# Sequence edits in a minibinder against an Adonisia turfae acyltransferase

Target, 1-acyl-sn-glycerol-3-phosphate acyltransferase: MNHHPRQREPRLSLLLYYLFKWSVVNPMFRGYFRGRIYGAENMPKTGPVLVVANHASDFDPPIVSSCVRRPVSYMAKQELFKVPVLSPAIRAYGAYPVKRGGSARGAIQAALQQLEKGWAVGVFLQGTRTRDGRIPEPKLGAAMIAAKAQVPLVPVSLWGTHRILPRGGKFPKPLPVTVRIGPSIAPPESTKDKAALRTLTDYCCDRIHAMHDLGR

Starting minibinder, 67 residues: DRRSRIVRAMESFVRYFRRAGGDPDSIETLSSFVRFARDAGDDDDDDDVRTAAGGFVMKIMSLLFDN

The two are predicted to dock like this:
């Protein structure tokens, strides 16, 4: 373990997290989408952790952060940091920019820096949205980050989010969403064993799919 | 009024996001929420304005996952 026991998100970030959660995300999730949460107790309350999820909707990131009950740090496009009011808020919320023209190594290094500061860091296992919330092509990036940082992975399944804002839709649909949070998974011991990275990646994918298959 | 302030704040964000190089598809999605919130004001349904503003903020947060 290569982090200090008392490191965690700044108090301003926690304040902004609860402000957005209770003013926007939770009313939308609980009220409008009739959201259900199972397994929230599986999410560590403090300390660095890698949150790994399926991805089928634009709304998945704010839903994940609200349901795991602590701020989740995400990478963000550089242009978001140029918007005057938004830039300070998203920096305080833990967003980190990804340099244009940077390598996958640069993105991994930025995630590692957030984990070293004690943040929960969010990644989607495939990296792109899928039509049905399944993960046909899981990527090794999450396993690589977890191995380098020696942090646990927490699998999260989002069910139903592919329907709430369909492509070309003008208004979110009040359709049900369920989030399931699974037990933490230990990181691989080393980044040098590619087979171990693949095995962990496939295991995470299987856990997410098993939870997703439970449906509503 | 509060509704007008919400719509103007949303419009201001879209303007700055476009100037910052925001992608056209995201600008169109955000703009559709602005239009819905503006049009709802004539028939006074606070739930519709709140839902449009909520969707707008959630779309902004979703941009944090651009891969």
């Amino acid at each position: 373990m290569n982090h200090h026991p008392r490191q965690r998100e700044p108090r301003l970030s926690l304040l902004l997290y609860y402000l957005f959660k209770w003013s926007v995300v939770n009313p939308m999730f609980r009220g409008y989408f009739r959201g259900r949460i199972y397994g929230a107790e599986n999410m560590p309350k403090t300390g660095p952790v890698l949150v790994v999820a399926n991805h089928a909707s634009d709304f998945d990131p704010p839903i994940v952060s609200s349901c795991v009950r602590r701020p989740v740090s995400y990478m963000a496009k550089q242009e978001l940091f140029k918007v005057p009011v938004l830039s300070p808020a998203i920096r305080a919320y833990g967003a980190y920019p990804v340099k244009r023209g940077g390598s996958a190594r640069g993105a991994i290094q930025a995630a590692l820096q957030q984990l070293e500061k004690g943040w929960a860091v969010g990644v989607f296992l495939q990296g792109t949205r899928t039509r049905d919330g399944r993960i046909p092509e899981p990527k090794l990036g999450a396993a690589m980050i977890a191995a380098k940082a020696q942090v646990p992975l927490v699998p999260v399944s989002l069910w139903g989010t592919h329907r709430i804002l369909p492509r070309g839709g003008k208004f979110p649909k009040p359709l049900p969403v369920t989030v399931r949070i699974g037990p933490s998974i230990a990181p691989p011991e080393s980044t040098k064993d590619k087979a171990a990275l693949r095995t962990l990646t496939d295991y995470c994918c299987d856990r997410i799919h098993a939870m997703h298959d439970l449906g509503r | 009024d509060r509704r007008s302030r919400i719509v103007r704040a949303m419009e201001s964000f879209v303007r700055y996001f476009r100037r910052a190089g925001g992608d056209p598809d995201s600008i169109e999605t955000l703009s559709s929420f602005v239009r819905f919130a503006r049009d709802a004001g004539d028939d006074d349904d606070d739930d519709d304005v709140r839902t449009a503003a909520g969707g707008f903020v959630m779309k902004i947060m979703s941009l944090l996952f651009d891969n």

The binder's third helix lies against a largely nonpolar site that includes target V24, M28, F59, P62 and Y93. Helix 1 meets target V83 and L86, helix 2 meets target F171 and P172, and the C-terminal tail runs beside target Y74 to K77.

All structures, and the effect of every edit, come from computation rather than measurement. Each mutant is compared with the parent, the best design so far. Edited positions belong to the binder, and the residues they touch belong to the target.

## 1. Position 67

The edit is N to Q at position 67, where the terminal asparagine rests on M75. Compared with the parent, it produces equivalent predicted binding. The longer amide only grazes M75, suggesting that this contact matters little. The parent stands.

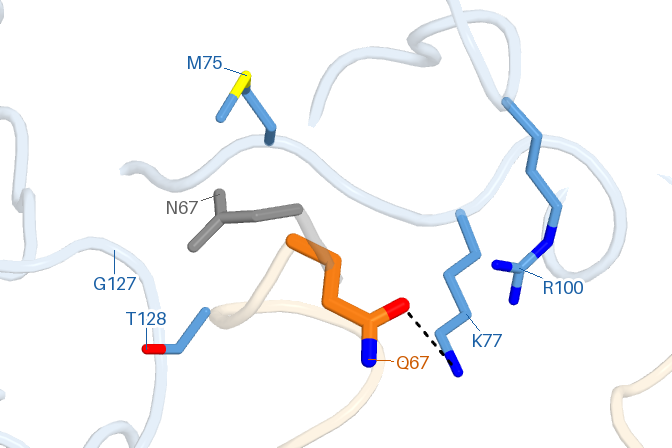
N to Q at position 67, with the old side chain gray, the new one orange and target residues, including M75 and K77, blue. Only one of the repeated predictions is pictured each time, with dashes for its possible hydrogen bonds; the text goes by what most predictions agree on, which may be fewer bonds.

## 2. Positions 33, 58, 61 and 66

The edits are F to Y at position 33, M to Y at 58, M to K at 61 and D to E at 66. Binder F33 touches L165 and P172, the methionines cover a patch including V25, M28 and P62, and D66 pairs with K77. The predicted outcome is a loss of binding, and the edits are dropped. No reliable pose emerges, though placing lysine's charge on a nonpolar patch is one plausible cost.

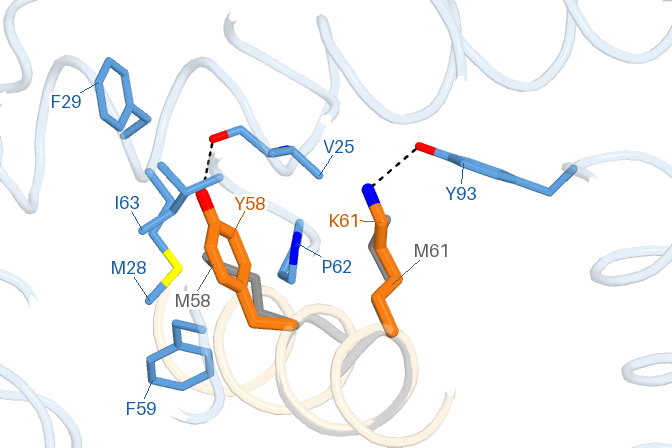
M to Y at position 58 and M to K at 61, with target M28, P62 and Y93.

## 3. Positions 36 and 55

The edits are F to H at position 36, which touches F171, and G to F at 55, which grazes M28 and F59 from helix 3. The modelled interaction gains strength, and this mutant becomes the parent. H36 retains F171, while F55 reaches target M28, Y32, F33, F59, F171 and P172. Filling this hydrophobic pocket probably helps, although neither edit is tested alone.

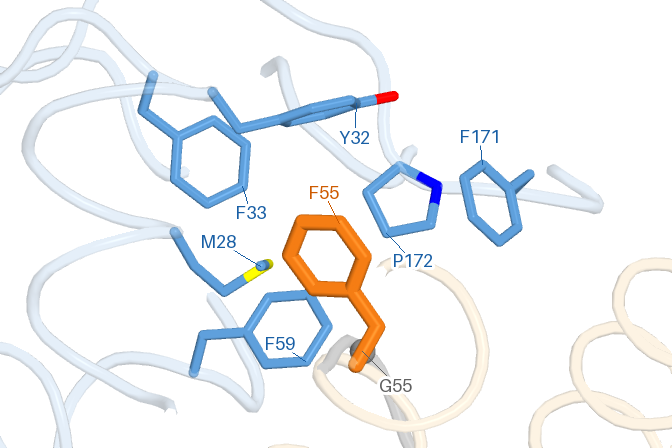
G to F at position 55, with target M28, Y32, F59 and F171.

## 4. Positions 60 and 67

The edits are I to L at position 60, which touches L86, and N to M at 67, which skims M75 and K77. Computed binding shows parity with the parent, which stays. L60 has no steady partner, whereas M67 lies against M75, A76, K77 and V98, so the effects may cancel.

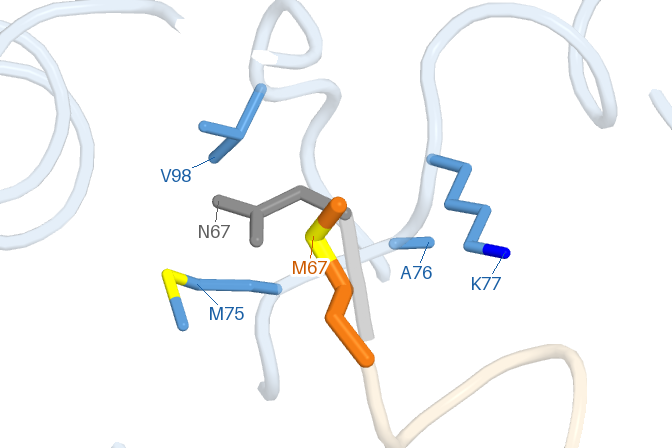
N to M at position 67, with target M75, K77 and V98 and the old binder overlaid on the new pose.

## 5. Position 54

The edit is G to R at position 54, where helix 3 makes only glancing contact with V24. With it, the binder is predicted to bind far more tightly, and the edit is kept. R54 lies along V24, P27 and M28 and hydrogen-bonds to the S23 backbone. Arginine likely suits this spot because its aliphatic stem covers nonpolar surface while its tip reaches a polar partner.

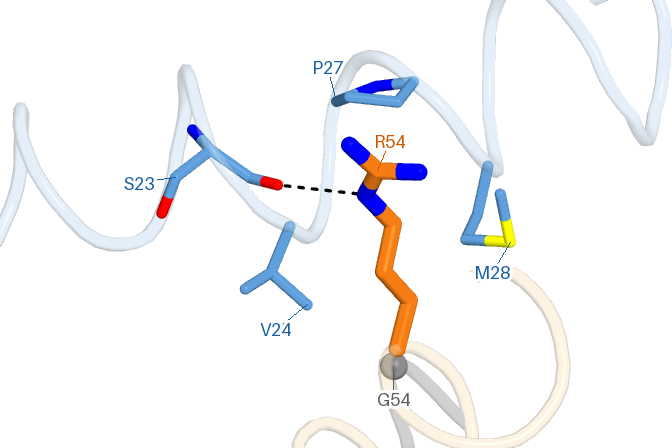
G to R at position 54, with target S23, V24, P27 and M28.

## 6. Position 33

The edit is F to W at position 33, which meets F59, F171 and P172 from helix 2. It is a neutral change for predicted binding and is not kept. W33 adds L165 and hydrogen bonds to the G169 and K170 backbone, which may merely replace bonds to water.

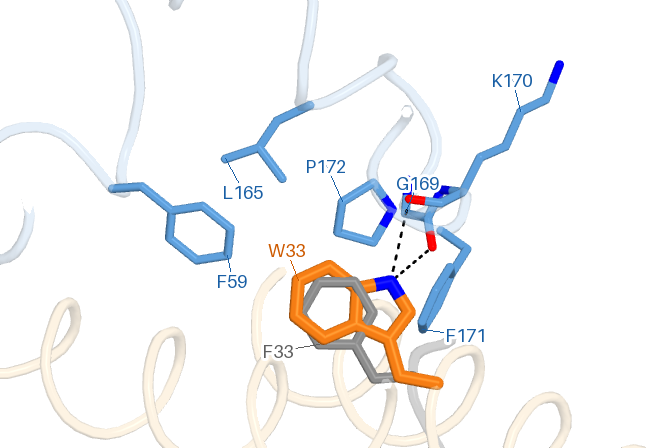
F to W at position 33, with target L165, G169, K170 and F171.

## 7. Positions 20, 52, 55 and 67

The edits are A to G at position 20, A to S at 52, F to L at 55 and N to D at 67. A20 grazes V83, A52 touches F171, F55 fills its pocket and N67 touches F124. Together the edits produce looser predicted binding, so the parent stands. L55 misses Y32 and S52 scarcely reaches F171, so thinner packing may contribute.

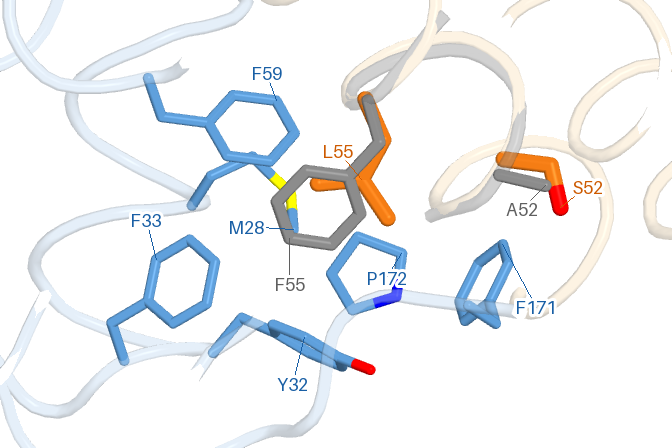
F to L at position 55 and A to S at 52, with target Y32 and F171.

## 8. Positions 13, 52, 55 and 61

The edits are F to Y at position 13, A to L at 52, F to V at 55 and M to L at 61. F13 touches V85 and L86, A52 and F55 share F171, and M61 meets F20, V25 and Y93. The computed outcome is a loss of binding, and nothing is kept. V55 gives up target Y32, F33 and F59, Y13 loses L86, and L61 trades V25 for P62 and A89. An underfilled pocket is again a possible cause.

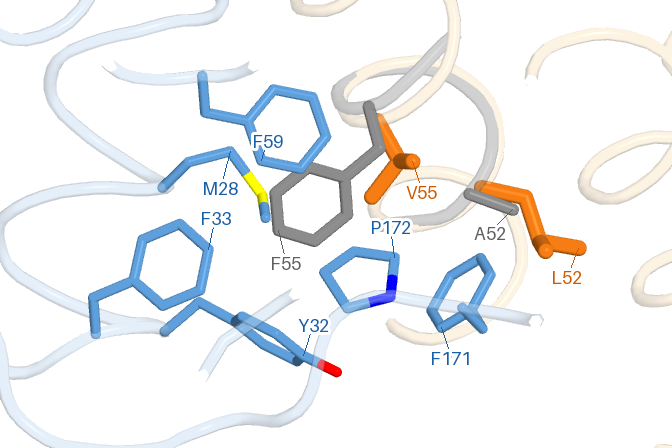
F to V at position 55 and A to L at 52, with target Y32, F59 and F171.

## 9. Position 67

The edit is N to Q at position 67, where asparagine now touches F124. The modelled interaction keeps the strength of the parent, which stays. Q67 takes up K77 as binder D66 loses its hold on M75 and K77, apparently an even trade.

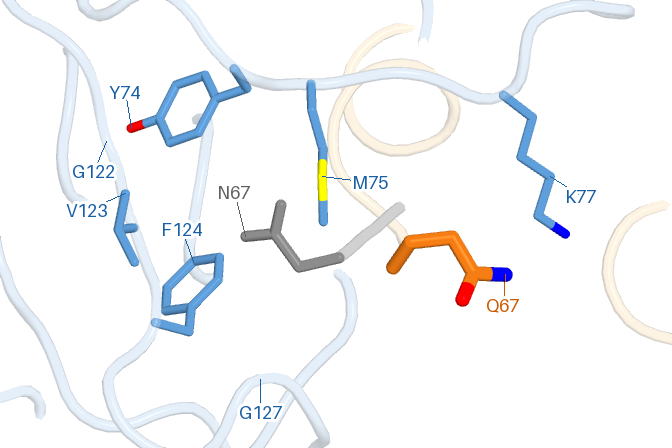
N to Q at position 67, with target M75, K77 and F124.

## 10. Position 13

The edit is F to T at position 13, which covers V85 and L86 from helix 1. Predicted binding is on a par with the parent, which is retained. T13 holds only V85, suggesting that the ring is dispensable.

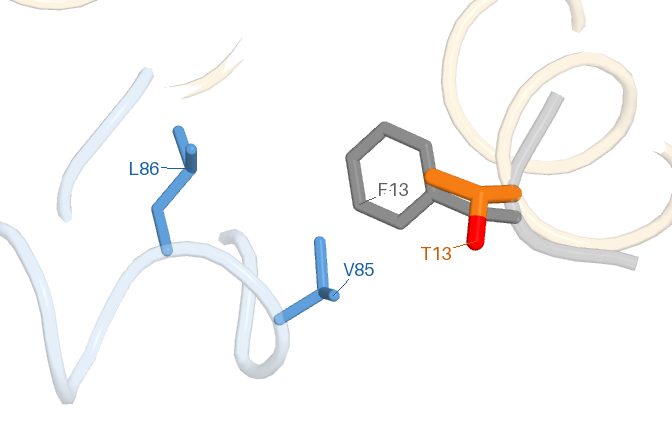
F to T at position 13, with target V85 and L86.

## 11. Positions 13, 16, 51 and 62

The edits are F to V at position 13, Y to M at 16, T to Y at 51 and S to Y at 62. F13 and Y16 cover V83, V85 and L86, T51 meets M28, Y32 and F171, and S62 touches D58. The binder is predicted to bind far less tightly, and the edits are dropped. V13 loses steady contact, Y51 loses F171, and Y62 adds H55 and P61. The bulky tyrosines may keep helix 3 from seating well.

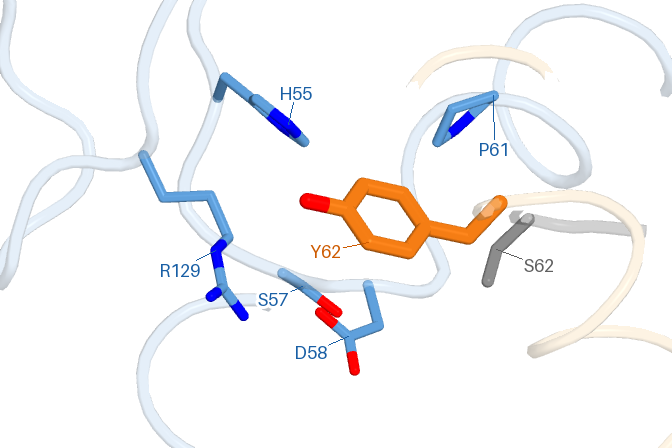
S to Y at position 62, with target H55, D58 and P61.

## 12. Positions 13, 58, 63 and 65

The edits are F to Y at position 13, M to A at 58, L to I at 63 and F to L at 65. F13 touches V85 and L86; M58 meets V25, M28 and F59; L63 grazes L80; and F65 covers P61, P62, Y74 and Y93. The set is a large setback for predicted binding and is discarded. A58 loses V25, L65 loses P62 and Y93, and Y13 shifts to V83. Reduced burial at 58 is one possible cause.

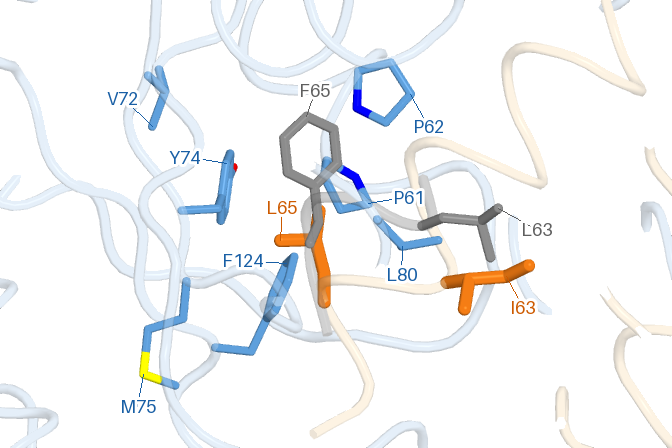
F to L at position 65 and L to I at 63, with target P61, Y74 and L80.

## 13. Positions 32 and 67

The edits are S to N at position 32, which hydrogen-bonds to the K170 backbone, and N to Q at 67, which touches F124. They produce tighter predicted binding, and both carry forward. N32 rests against K170 and Q67 against M75. Because Q67 alone is neutral in mutant 9, N32 probably contributes, although the contacts do not show why.

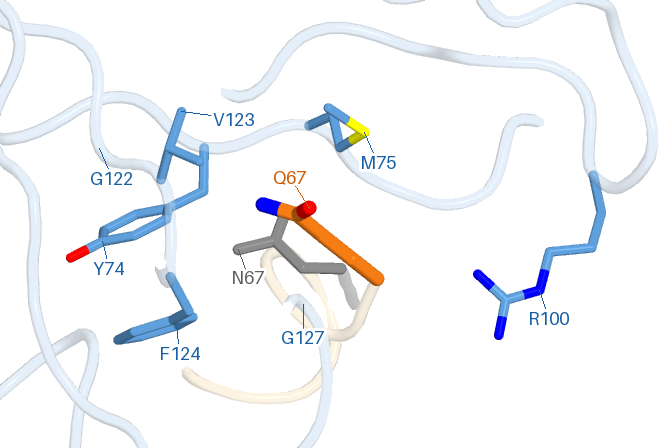
N to Q at position 67, with target Y74, M75 and F124.

## 14. Positions 16, 54, 65 and 66

The edits are Y to L at position 16, R to V at 54, F to W at 65 and D to Q at 66. Y16 touches V83 and P84, R54 bonds to S23, F65 meets P61, Y74 and Y93, and D66 skims M75 and K77. The predicted outcome is a large loss of binding, so the parent stands. W65 and Q66 gain hydrogen bonds, but L16 barely reaches V83 and V54 loses S23 and P27. Given mutant 5, removing arginine is a likely cause.

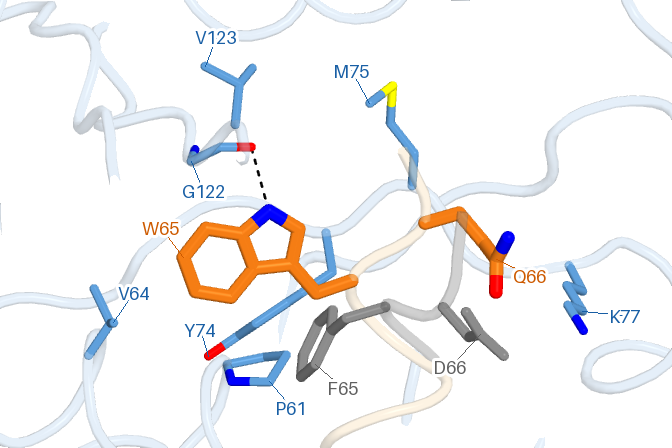
F to W at position 65 and D to Q at 66, with target Y74, M75 and G122.

## 15. Positions 13, 55, 58 and 67

The edits are F to Y at position 13, F to Y at 55, M to I at 58 and Q to M at 67. F13 touches V85 and L86, F55 and M58 share M28 and F59, and Q67 touches M75. The modelled interaction loses much of its strength, and nothing is kept. The pose is too uncertain to interpret, but a buried hydroxyl at 55 or branching at 58 could fit poorly.

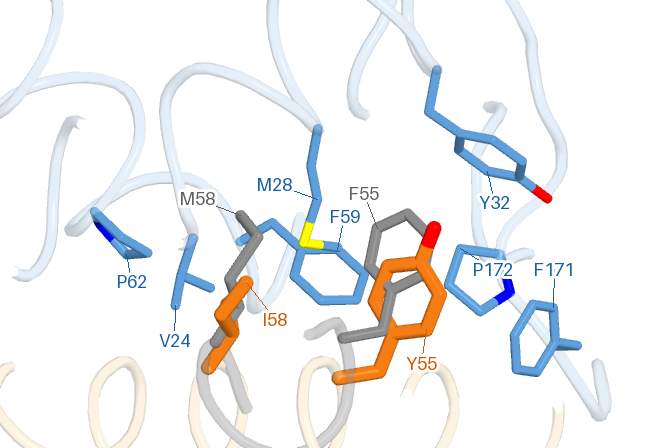
F to Y at position 55 and M to I at 58, with target M28, F59 and F171.

## 16. Positions 25, 30, 65 and 66

The edits are D to E at position 25, L to F at 30, F to A at 65 and D to Y at 66. D25 and L30, in helix 2, lack steady partners; F65 meets P61, Y74 and Y93; and D66 skims M75 and K77. Computed binding shows a gain, and this mutant becomes the parent. E25 forms a salt bridge with R129, and Y66 contacts M75 with a backbone-to-backbone hydrogen bond. A65 loses Y93, and F30 remains unengaged. Either new interaction could help, but no edit is isolated.

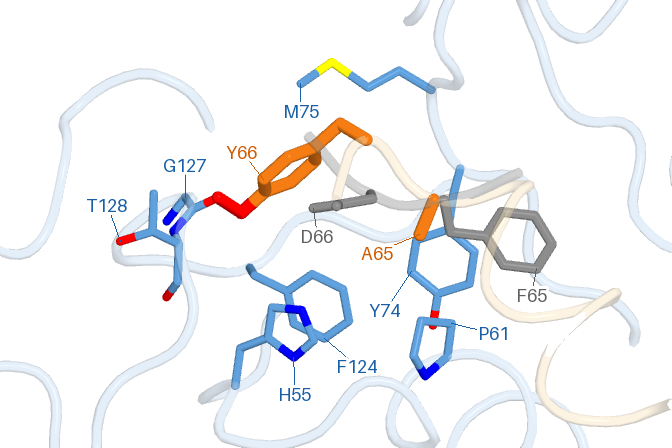
F to A at position 65 and D to Y at 66, with target P61, Y74 and M75.

## 17. Positions 16 and 64

The edits are Y to L at position 16, which touches V83 and V85, and L to F at 64, which meets A89, I90 and A95. The binder is expected to bind just as tightly, and the parent stays. L16 retains V85 and F64 exchanges A95 for Y93, suggesting that both sites tolerate other hydrophobic shapes.

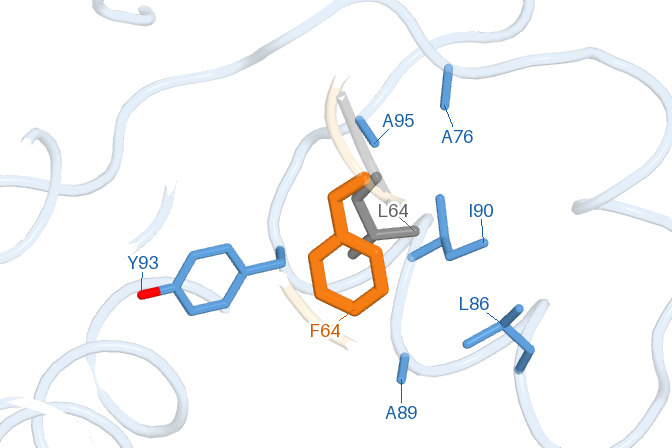
L to F at position 64, with target A89, I90, Y93 and A95.

## 18. Positions 51 and 67

The edits are T to I at position 51, which touches M28, Y32 and F171, and Q to N at 67, which grazes H55 and G127 to R129. The pair is neutral for predicted binding and is not kept. I51 has the same partners, and N67 hydrogen-bonds to H55. Binder E25 loses its salt bridge, as in mutant 17, so that bridge may be inessential.

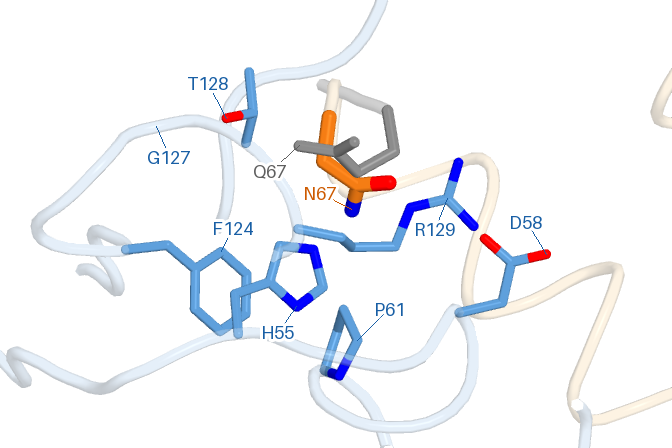
Q to N at position 67, with target H55, G127 and R129.

## What the target favors

Mutant 16 is the best design, with predicted binding far stronger than at the start: DRRSRIVRAMESFVRYFRRAGGDPESIETFSNFVRHARDAGDDDDDDDVRTAARFFVMKIMSLLAYQ

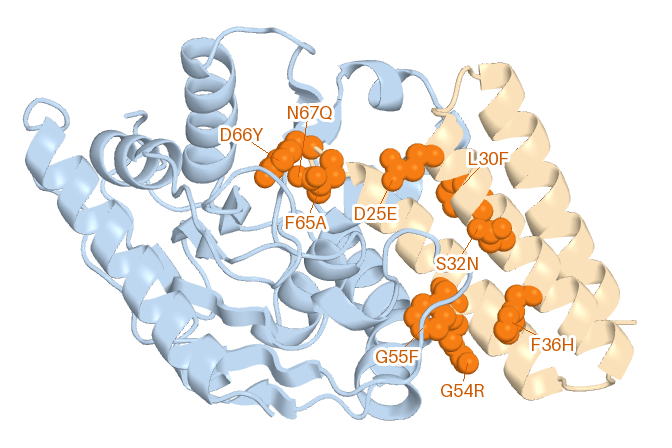
The final complex, with the target pale blue, the binder pale orange and side chains that differ from the start as orange spheres.

The predictions favor an interface centered on binder helix 3. Arginine at 54, spanning target V24, P27 and M28 to reach the S23 backbone, has the clearest support. Phenylalanine at 55 fills the aromatic pocket, methionines at 58 and 61 and a large hydrophobic residue at 64 cover nonpolar surface, and binder K59 pairs with target D58. Binder N32, H36, and the combination of E25, F30, A65 and Y66 are favored only on the evidence of grouped edits. Binder positions 13, 33 and 67 tolerate some variation.

The predictions disfavor shrinking 54 or 55, adding a hydroxyl at 55, replacing methionine at 58, placing a charge at 61, and putting tyrosines at 51 and 62, although each warning comes from mutants with several edits.